# Nanobody mutations at the interface with a DUF3343 protein

The target was a DUF3343 domain-containing protein from Clostridia, possibly a single domain of it.

Target sequence: MSIRYNLYITFPSIHDVLAMEKALKSVRDTSIRFEIVPTPQSLTKSCSSCIKTDEQNKGAILEIARKTHIPVTGVYLMEDKFS

Starting nanobody, numbered sequentially along the chain: EVQLQASGGGLVQAGGSLRLSCAASGRTFSINAMAWFRQAPGKEREFVTAIILKDGVKSYTDSVKGRFTISRDNAKNTVYLEMNSLKPEDTAVYYCATLNPKGGIISLFDKDYAYWGQGTQVTVSS

The two are predicted to dock like this:
């Protein structure tokens, strides 16, 4: 079985996670797939929830966060044990 | 403790190539990933690329994809950055850095990296 890596974006608070969710859902003609997930224990500096997505979405998500002024505390590519 | 030595910078004309090296010494068996960051004058330090040493998984910032290649030589505890098709906007001091976490993680944020090399200057003239 191949090891899969996913992109995790962390935020200061749940309000920021929910704001990012709204921003991602409002993007016209895009199919950025993402999940709100519990923040992996190794990334415990931020709120208990974060956004998990495909690495290919990194640029789009960071651009949206910048344009909407949603603060981001971390962006990580890390191993997902099961895919 | 880990010590990092970055080298290979220089002056090159636009369209040219350079190869940077980052050699690690000390407690190198604890290193899980090595990254390159760069800082242009008056700008914040930014992520360029990184590699997870155990399996060779890589990430690149969008502006360098297709032009830069990171690679590793685990026997020498060294990573390389092959920079091709260089542009004036690539002008910066390049720093290598390493994470000290468990597992395979690449972070885009410099605050997550524990050990840093001295920078090596890359200057791309037009």
């Amino acid at each position: 079985m191949s090891i899969r890596y996913n992109l995790y974006i962390t935020f200061p608070s749940i309000h920021d996670v929910l704001a990012m969710e709204k921003a991602l859902k409002s993007v016209r003609d895009t199919s950025i797939r993402f999940e709100i997930v519990p923040t992996p224990q190794s990334l415990t500096k931020s709120c208990s929830s974060c956004i998990k997505t495909d690495e290919q979405n990194k640029g789009a998500i960071l651009e949206i966060a910048r344009k909407t002024h949603i603060p981001v505390t971390g962006v990580y590519l890390m191993e997902d044990k099961f895919s | 403790e880990v010590q990092l030595q970055a080298s290979g910078g220089g002056l090159v004309q636009a369209g040219g190539s350079l190869r940077l090296s980052c050699a690690a010494s000390g407690r190198t068996f604890s290193i899980n990933a090595m990254a390159w960051f760069r800082q242009a004058p008056g700008k914040e330090r930014e992520f360029v690329t990184a590699i997870i040493l155990k399996d060779g998984v890589k990430s690149y910032t969008d502006s360098v994809k297709g032009r830069f290649t990171i690679s590793r030589d685990n026997a020498k505890n060294t990573v390389y950055l092959e920079m091709n098709s260089l542009k004036p906007e690539d002008t910066a001091v390049y720093y290598c850095a390493t994470l000290n976490p468990k597992g395979g993680i690449i972070s885009l944020f410099d605050k997550d990296y524990a050990y840093w090399g001295q920078g090596t200057q890359v200057t791309v003239s037009s």

All structures and outcomes here are computed predictions, and none was tested experimentally.

## CDR3 and the target's strand

The first candidate, p.Asp112Gln, was inferior by the score to the starting design, the initial reference. In CDR3, Asp112 had formed a salt bridge with target Lys45 while hydrogen-bonding to and resting against target Tyr76. Neutral glutamine preserved the Tyr76 interactions but not the bridge, and binder Lys111 lost its hydrogen bond to the backbone of target Thr73. This suggested that the negative charge mattered.

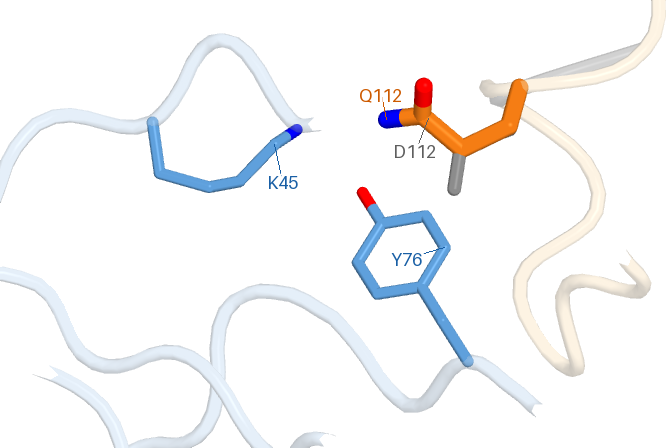
Close-up of p.Asp112Gln with target Lys45 and Tyr76, showing the old side chain in gray, the new one in orange and target residues in blue. In every panel, a dashed line is a polar contact in that particular model; the discussion ignores those that don't recur across predictions.

With p.Gly104Asn, the modelled interface improved. Glycine, which has no side chain, had only grazed target Tyr5 and Leu77 to Glu79. Asparagine lay against Tyr5 and Glu79 and hydrogen-bonded to the latter, although binder Lys54 gave up its salt bridge to that glutamate. Filling this space with a small polar group probably outweighed the loss. This candidate became the reference.

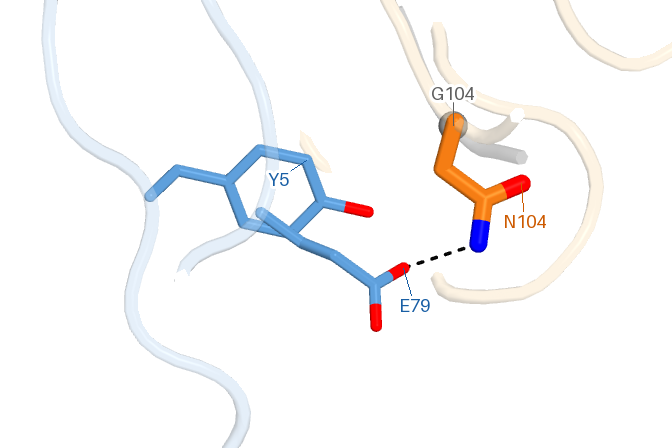
Close-up of p.Gly104Asn with target Tyr5 and Glu79.

Predicted affinity was far lower for p.Leu108Gln. Binder Leu108 had nestled against target Lys58, in a helix, and Val75, in a strand, while its backbone hydrogen-bonded to that of Val75. The candidate could not be placed reliably on the target. A flexible amide was probably a poor substitute for a hydrophobic side chain at this spot.

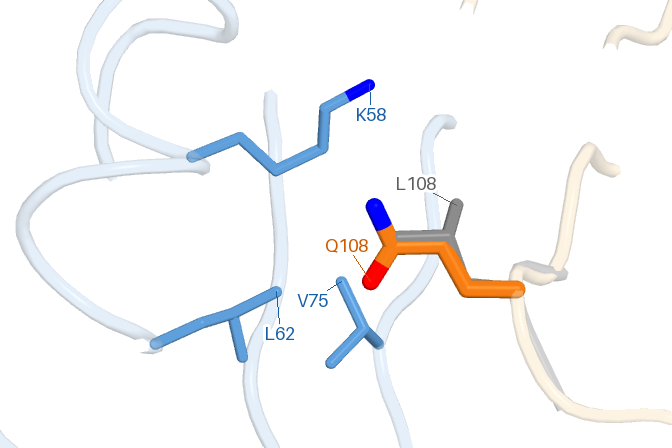
The p.Leu108Gln variant overlaid on the earlier design's pose, with target Lys58, Leu62 and Val75.

The mutation p.Ile106Leu left the score about level, and the reference stood. Both isomers leaned on target Leu77 and paired with it through the backbone. Such main-chain bonding does not require a particular side chain, which may explain why the branch point could move.

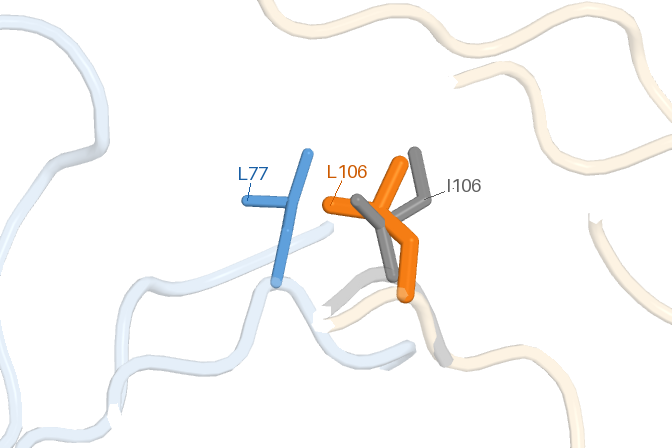
Close-up of p.Ile106Leu with target Leu77.

The candidate p.Asp112Leu was predicted to bind worse. Leucine still touched target Tyr76 but could make neither the hydrogen bond to it nor the salt bridge to target Lys45. Binder Lys111 again let go of target Thr73, and binder Ser59 lost its hydrogen bonds to target Glu55 and Lys58. Hydrophobic contact apparently could not replace the carboxylate.

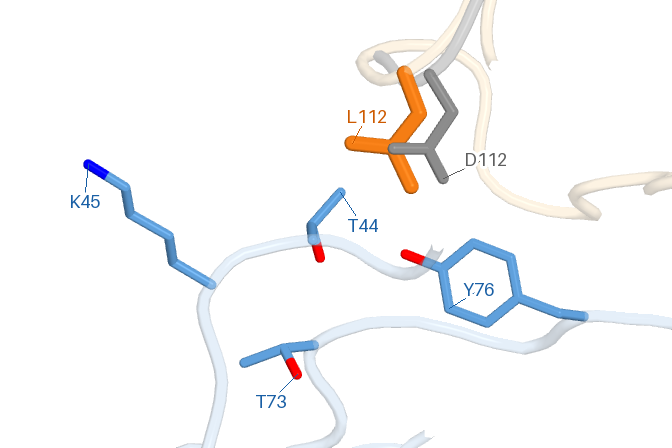
Close-up of p.Asp112Leu with target Lys45, Thr73 and Tyr76.

## CDR2 and CDR3 together

For p.Ser59His/p.Asp112Leu, the modelled interface deteriorated sharply. No dependable binding arrangement emerged, whereas the reference had linked Ser59, in CDR2, to target Glu55 and Lys58, and Asp112 to target Lys45 and Tyr76. Since p.Asp112Leu alone had been milder, histidine seemed to add to the damage, perhaps because its ring was too bulky beside the target's helix.

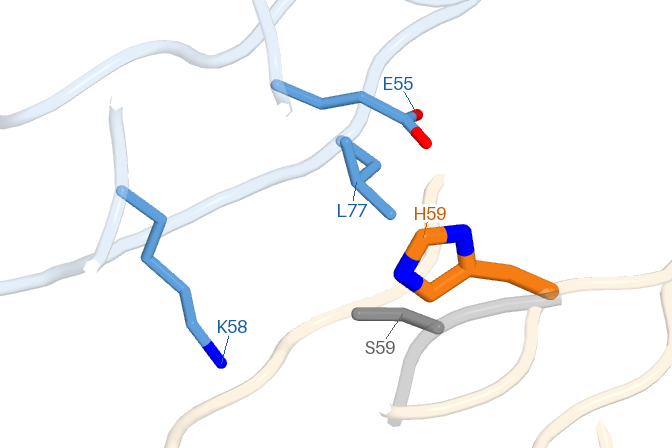
Close-up of p.Ser59His with target Glu55, Lys58 and Leu77.

The pair p.Val57Ser/p.Asp112Trp was inferior by the score. Serine maintained valine's contact with target Tyr5, tryptophan lay against target Tyr76, and binder Ile105 newly reached target Leu43. However, aspartate's polar links to Lys45 and Tyr76 were gone, as was binder Lys111's bond to Thr73. This resembled the earlier losses at position 112, though a contribution from Ser57 could not be excluded.

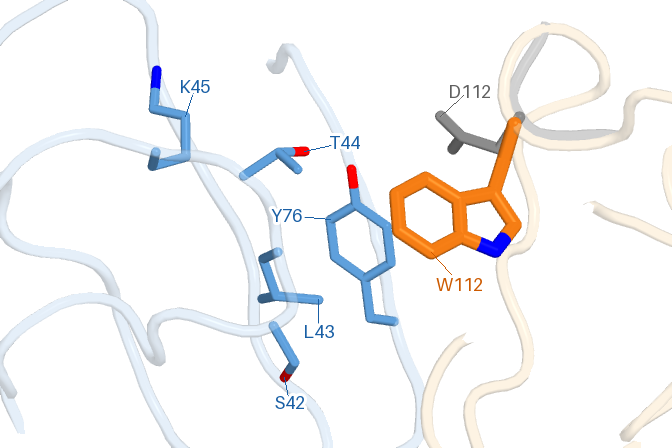
Close-up of p.Asp112Trp with target Leu43, Lys45 and Tyr76.

A large drop in predicted affinity followed p.Ser107Leu/p.Leu108Met. Binder Ser107 had sat against target Tyr76, with Leu108 alongside on target Lys58 and Val75, but the candidate's position on the target was uncertain. Leucine might have crowded Tyr76, or flexible methionine might have filled the neighbouring site poorly. The two effects could not be separated.

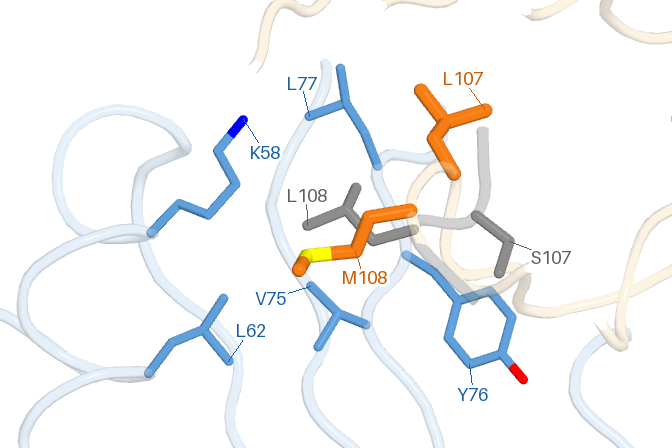
The p.Ser107Leu/p.Leu108Met variant overlaid on the earlier design's pose, with target Lys58, Val75 and Tyr76.

With p.Ile52Leu/p.Lys102Leu, predicted binding hardly changed, so neither mutation was kept. Position 52, in CDR2, stayed against target Tyr5, and position 102, in CDR3, still only brushed target Ser42. Binder Asp55 and Asn104 stopped packing against Tyr5, Asn104 switched its hydrogen bond from target Glu79 to Tyr5, and binder Lys65 approached the similarly charged target Lys58. This region seemed to tolerate some rearrangement.

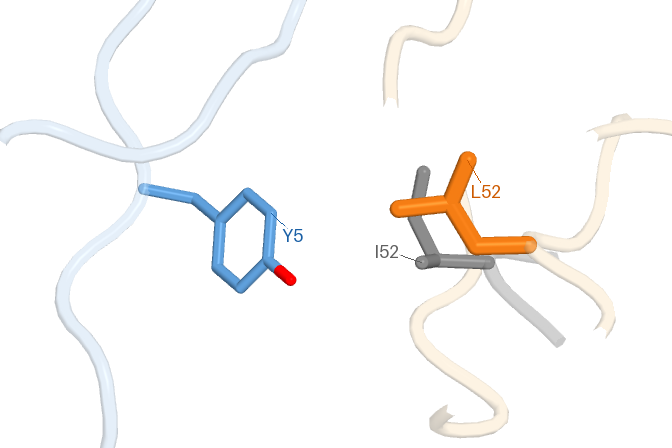
Close-up of p.Ile52Leu with target Tyr5.

The score was also much the same for p.Asp55Glu, which was not retained. Either acid in CDR2 touched and hydrogen-bonded to target Tyr5, and either left a negative charge near target Glu79. Binder Asn104 lost its hydrogen bond to Glu79 without evident cost, suggesting that this bond alone did not explain asparagine's earlier benefit.

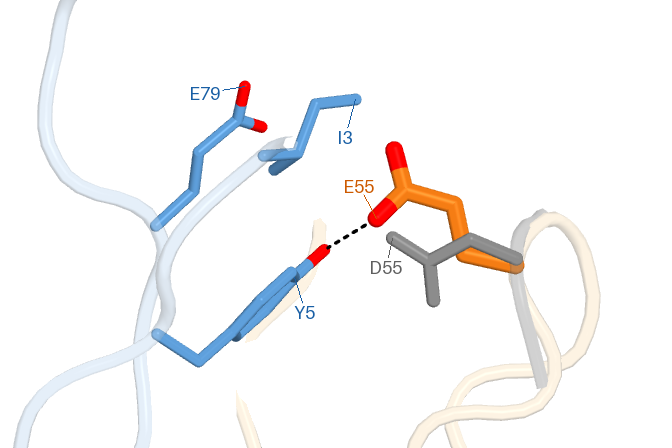
Close-up of p.Asp55Glu with target Tyr5 and Glu79.

## Along the CDR3 loop and beside target Tyr5

The modelled interface deteriorated with p.Asp112Ser. The short serine scarcely reached target Tyr76 and offered no charge to target Lys45, and the bond from binder Lys111 to target Thr73 vanished again. Amide, aliphatic and hydroxyl side chains had now each fallen short on their own, pointing to aspartate's combination of charge and reach.

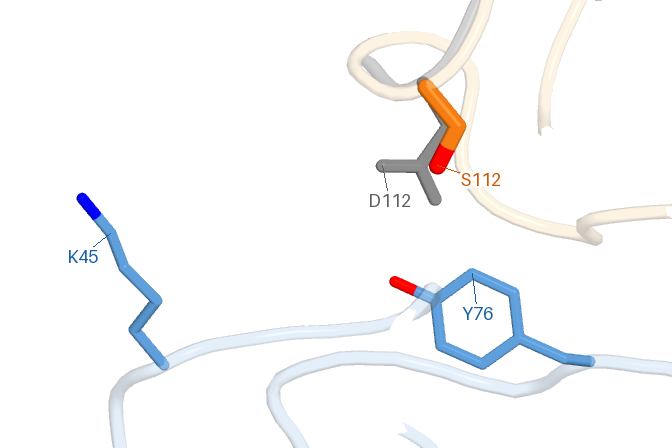
Close-up of p.Asp112Ser with target Lys45 and Tyr76.

Next, p.Asn104Ser/p.Asp112Ser was predicted to bind worse than the reference. Ser104 still met target Tyr5 but lacked asparagine's packing and hydrogen bonding with target Glu79. Ser112 repeated the losses at target Lys45 and Tyr76, and binder Lys111 again released Thr73. Because p.Asp112Ser was unfavourable by itself, the cost of shortening residue 104 remained unclear.

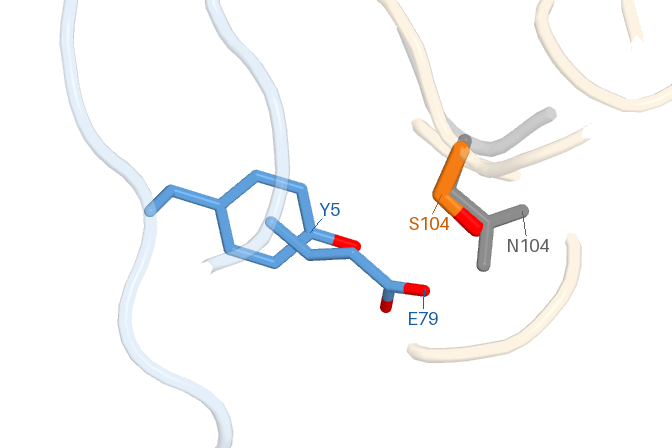
Close-up of p.Asn104Ser with target Tyr5 and Glu79.

The candidate p.Ile106Val/p.Leu108Lys was far inferior by the score. The original residues had paired with target Leu77 and Val75 along the strand, but the model found no convincing placement for their replacements. Valine was a conservative change, so lysine was the likelier culprit: it would put a positive charge against hydrophobic Val75 and beside target Lys58. Neither mutation was tried alone.

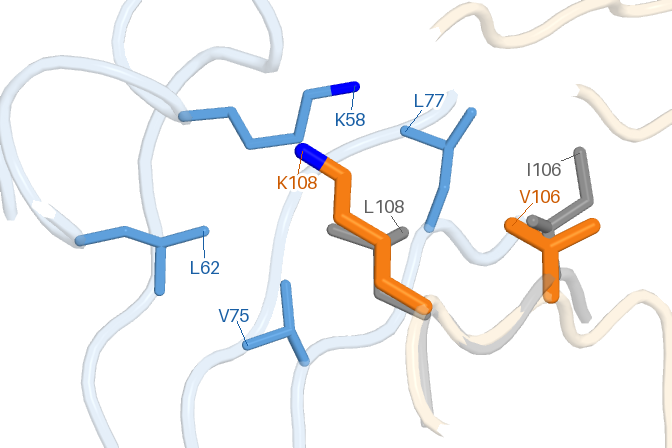
The p.Ile106Val/p.Leu108Lys variant overlaid on the earlier design's pose, with target Lys58, Val75 and Leu77.

Predicted affinity stayed about even with p.Val57Phe/p.Lys111Asp, and the reference was unchanged. Phenylalanine extended position 57's contact from target Tyr5 to Leu77. Aspartate replaced Lys111's potential repulsion from target Lys45 with a salt bridge, but gave up the hydrogen bond to target Thr73. Binder Ser59 also lost its bond to target Glu55, so gains and losses may have cancelled.

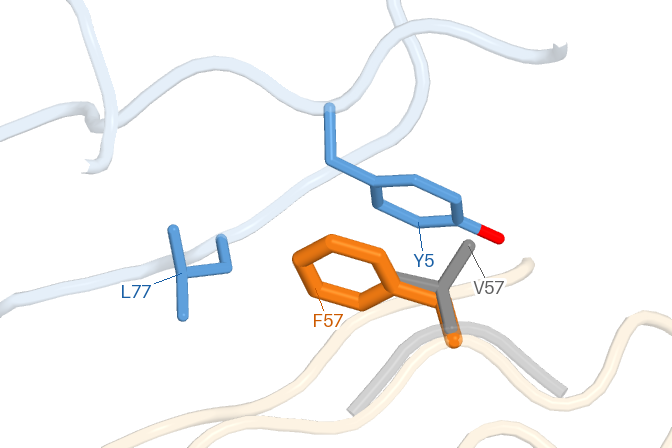
Close-up of p.Val57Phe with target Tyr5 and Leu77.

The combination p.Leu108Arg/p.Phe109Leu was predicted to bind much worse. In the reference, binder Phe109 had covered target residues Val72 to Val75, next to Leu108 on Lys58 and Val75. The candidate yielded no trustworthy complex. Arginine would bring positive charge near Lys58, while leucine would cover less surface than phenylalanine, and either could have contributed.

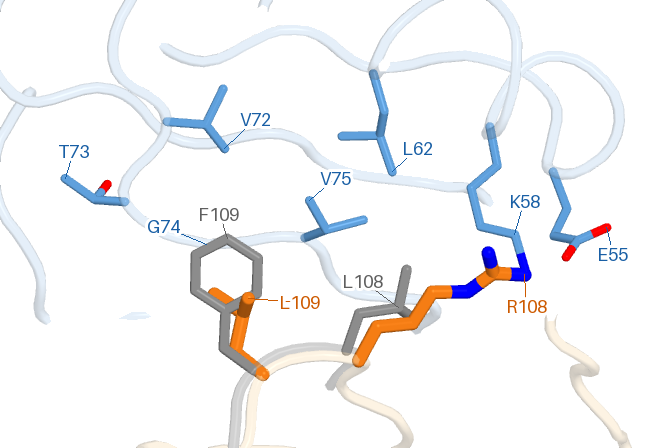
The p.Leu108Arg/p.Phe109Leu variant overlaid on the earlier design's pose, with target Lys58 and Val72 to Val75.

The mutation p.Lys111Tyr made no clear difference to the score and was not carried forward. Like lysine, tyrosine hydrogen-bonded to the backbone of target Thr73, and it removed the positive charge near target Lys45. That repulsion was presumably weak, as it often is between flexible, solvent-exposed lysines.

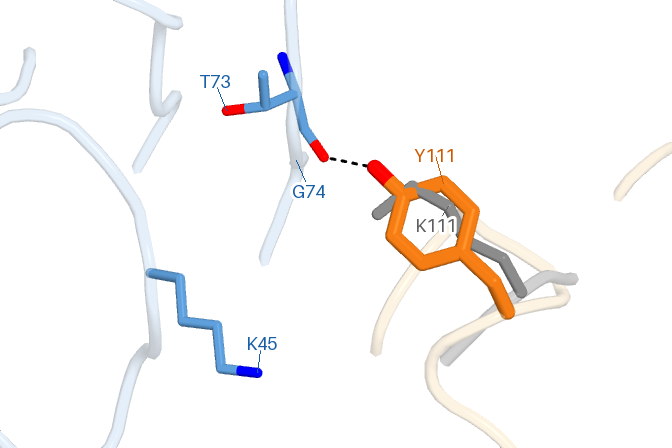
Close-up of p.Lys111Tyr with target Lys45 and Thr73.

For p.Ile52Met/p.Ile105Thr, predicted affinity was lower. Methionine still lay against target Tyr5, and threonine against target Tyr76 and Met78, so the contacts did not explain the decline. Threonine's hydroxyl may have suited those largely nonpolar neighbours less well than isoleucine's hydrocarbon, but methionine could also have been responsible.

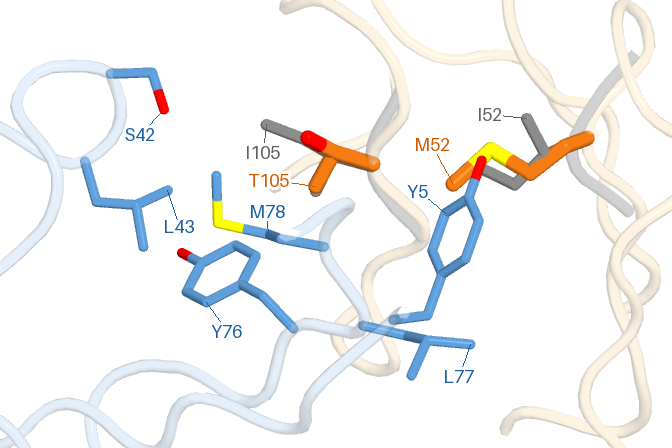
Close-up of p.Ile52Met/p.Ile105Thr with target Tyr5, Tyr76 and Met78.

With p.Ile106Phe/p.Leu108Tyr, the modelled interface improved, making this candidate the reference. Phe106 preserved isoleucine's packing and backbone pairing with target Leu77. Tyr108 kept leucine's interactions with target Lys58 and Val75, reached target Leu7 and Tyr76, and hydrogen-bonded to target Glu55. Binder Ser107 gained a hydrogen bond to the Val75 backbone, while binder Ser59 and framework Tyr60 lost theirs to Lys58.

Unlike the flexible residues tried at position 108, tyrosine offered a rigid, largely hydrophobic ring with an uncharged polar tip, which plausibly suited both the nonpolar surface and Glu55. Its share of the gain could not be separated from that of Phe106.

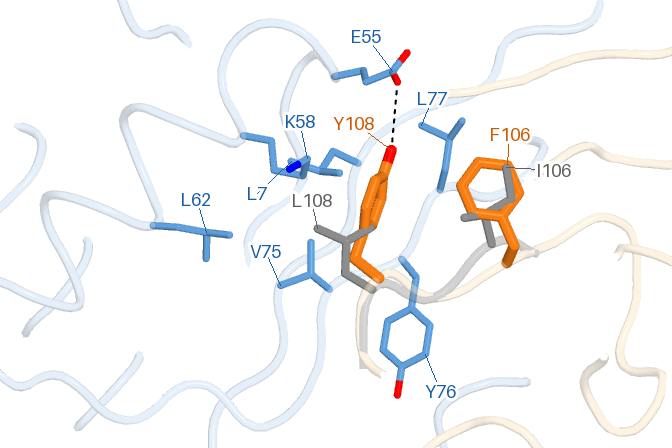
Close-up of p.Ile106Phe/p.Leu108Tyr with target Leu7, Glu55, Lys58, Val75 and Leu77.

Against this reference, p.Ile52Pro/p.Ile105Leu was far inferior by the score. Proline made no lasting contact with the target, whereas Ile52 had rested on target Tyr5. Leu105 retained target Met78 but lost Leu43 and Tyr76. Binder Asp55 and Asn104 also stopped packing against Tyr5, and Tyr108 against Tyr76. Proline may have distorted CDR2, or leucine's different branching may have unsettled CDR3.

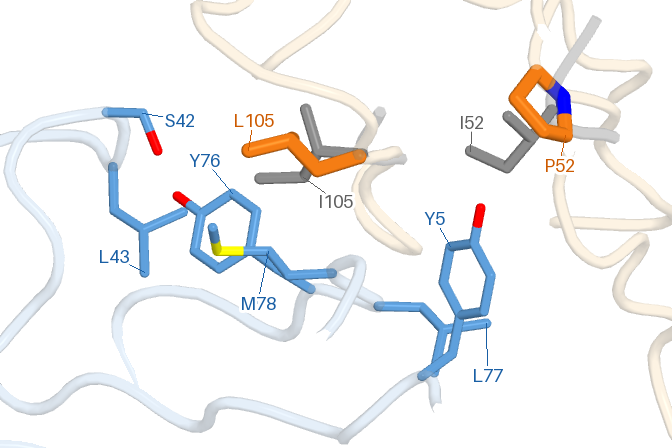
Close-up of p.Ile52Pro/p.Ile105Leu with target Tyr5, Leu43, Tyr76 and Met78.

## The whole interface

The best design carried p.Gly104Asn/p.Ile106Phe/p.Leu108Tyr. It was far superior to the starting nanobody by the score, and its interface was modelled with confidence.

Its sequence was: EVQLQASGGGLVQAGGSLRLSCAASGRTFSINAMAWFRQAPGKEREFVTAIILKDGVKSYTDSVKGRFTISRDNAKNTVYLEMNSLKPEDTAVYYCATLNPKGNIFSYFDKDYAYWGQGTQVTVSS

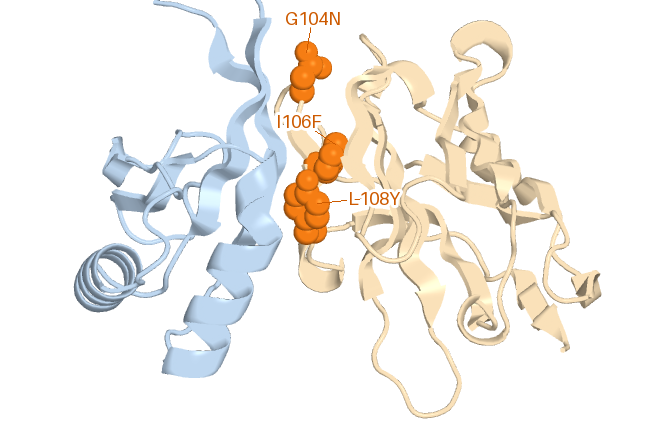
The final complex, with the target in pale blue, the binder in pale orange and side chains that differ from the start as orange spheres.

The predictions favoured a CDR3 running along the target's strand, with binder residues 104, 106 and 108 pairing through the backbone with target Glu79, Leu77 and Val75. They favoured a small polar residue, asparagine, at 104 and hydrophobic side chains at 105, 106 and 109, where the best design had isoleucine, phenylalanine and phenylalanine. Position 108 appeared especially sensitive: leucine was accommodated, tyrosine did better in company with Phe106, and every candidate bearing glutamine, methionine, lysine or arginine there fared far worse.

Aspartate was preferred at binder position 112, beside target Tyr76, over every neutral replacement, although its salt bridge to target Lys45 was not evident in the final model. Position 111 was more permissive. In CDR2, the predictions favoured covering target Tyr5, with isoleucine or leucine at 52, and tolerated either acid at 55. They also supported keeping the small serines at 59 and 107 and avoiding proline at 52 or threonine at 105, though that evidence came only from paired mutations.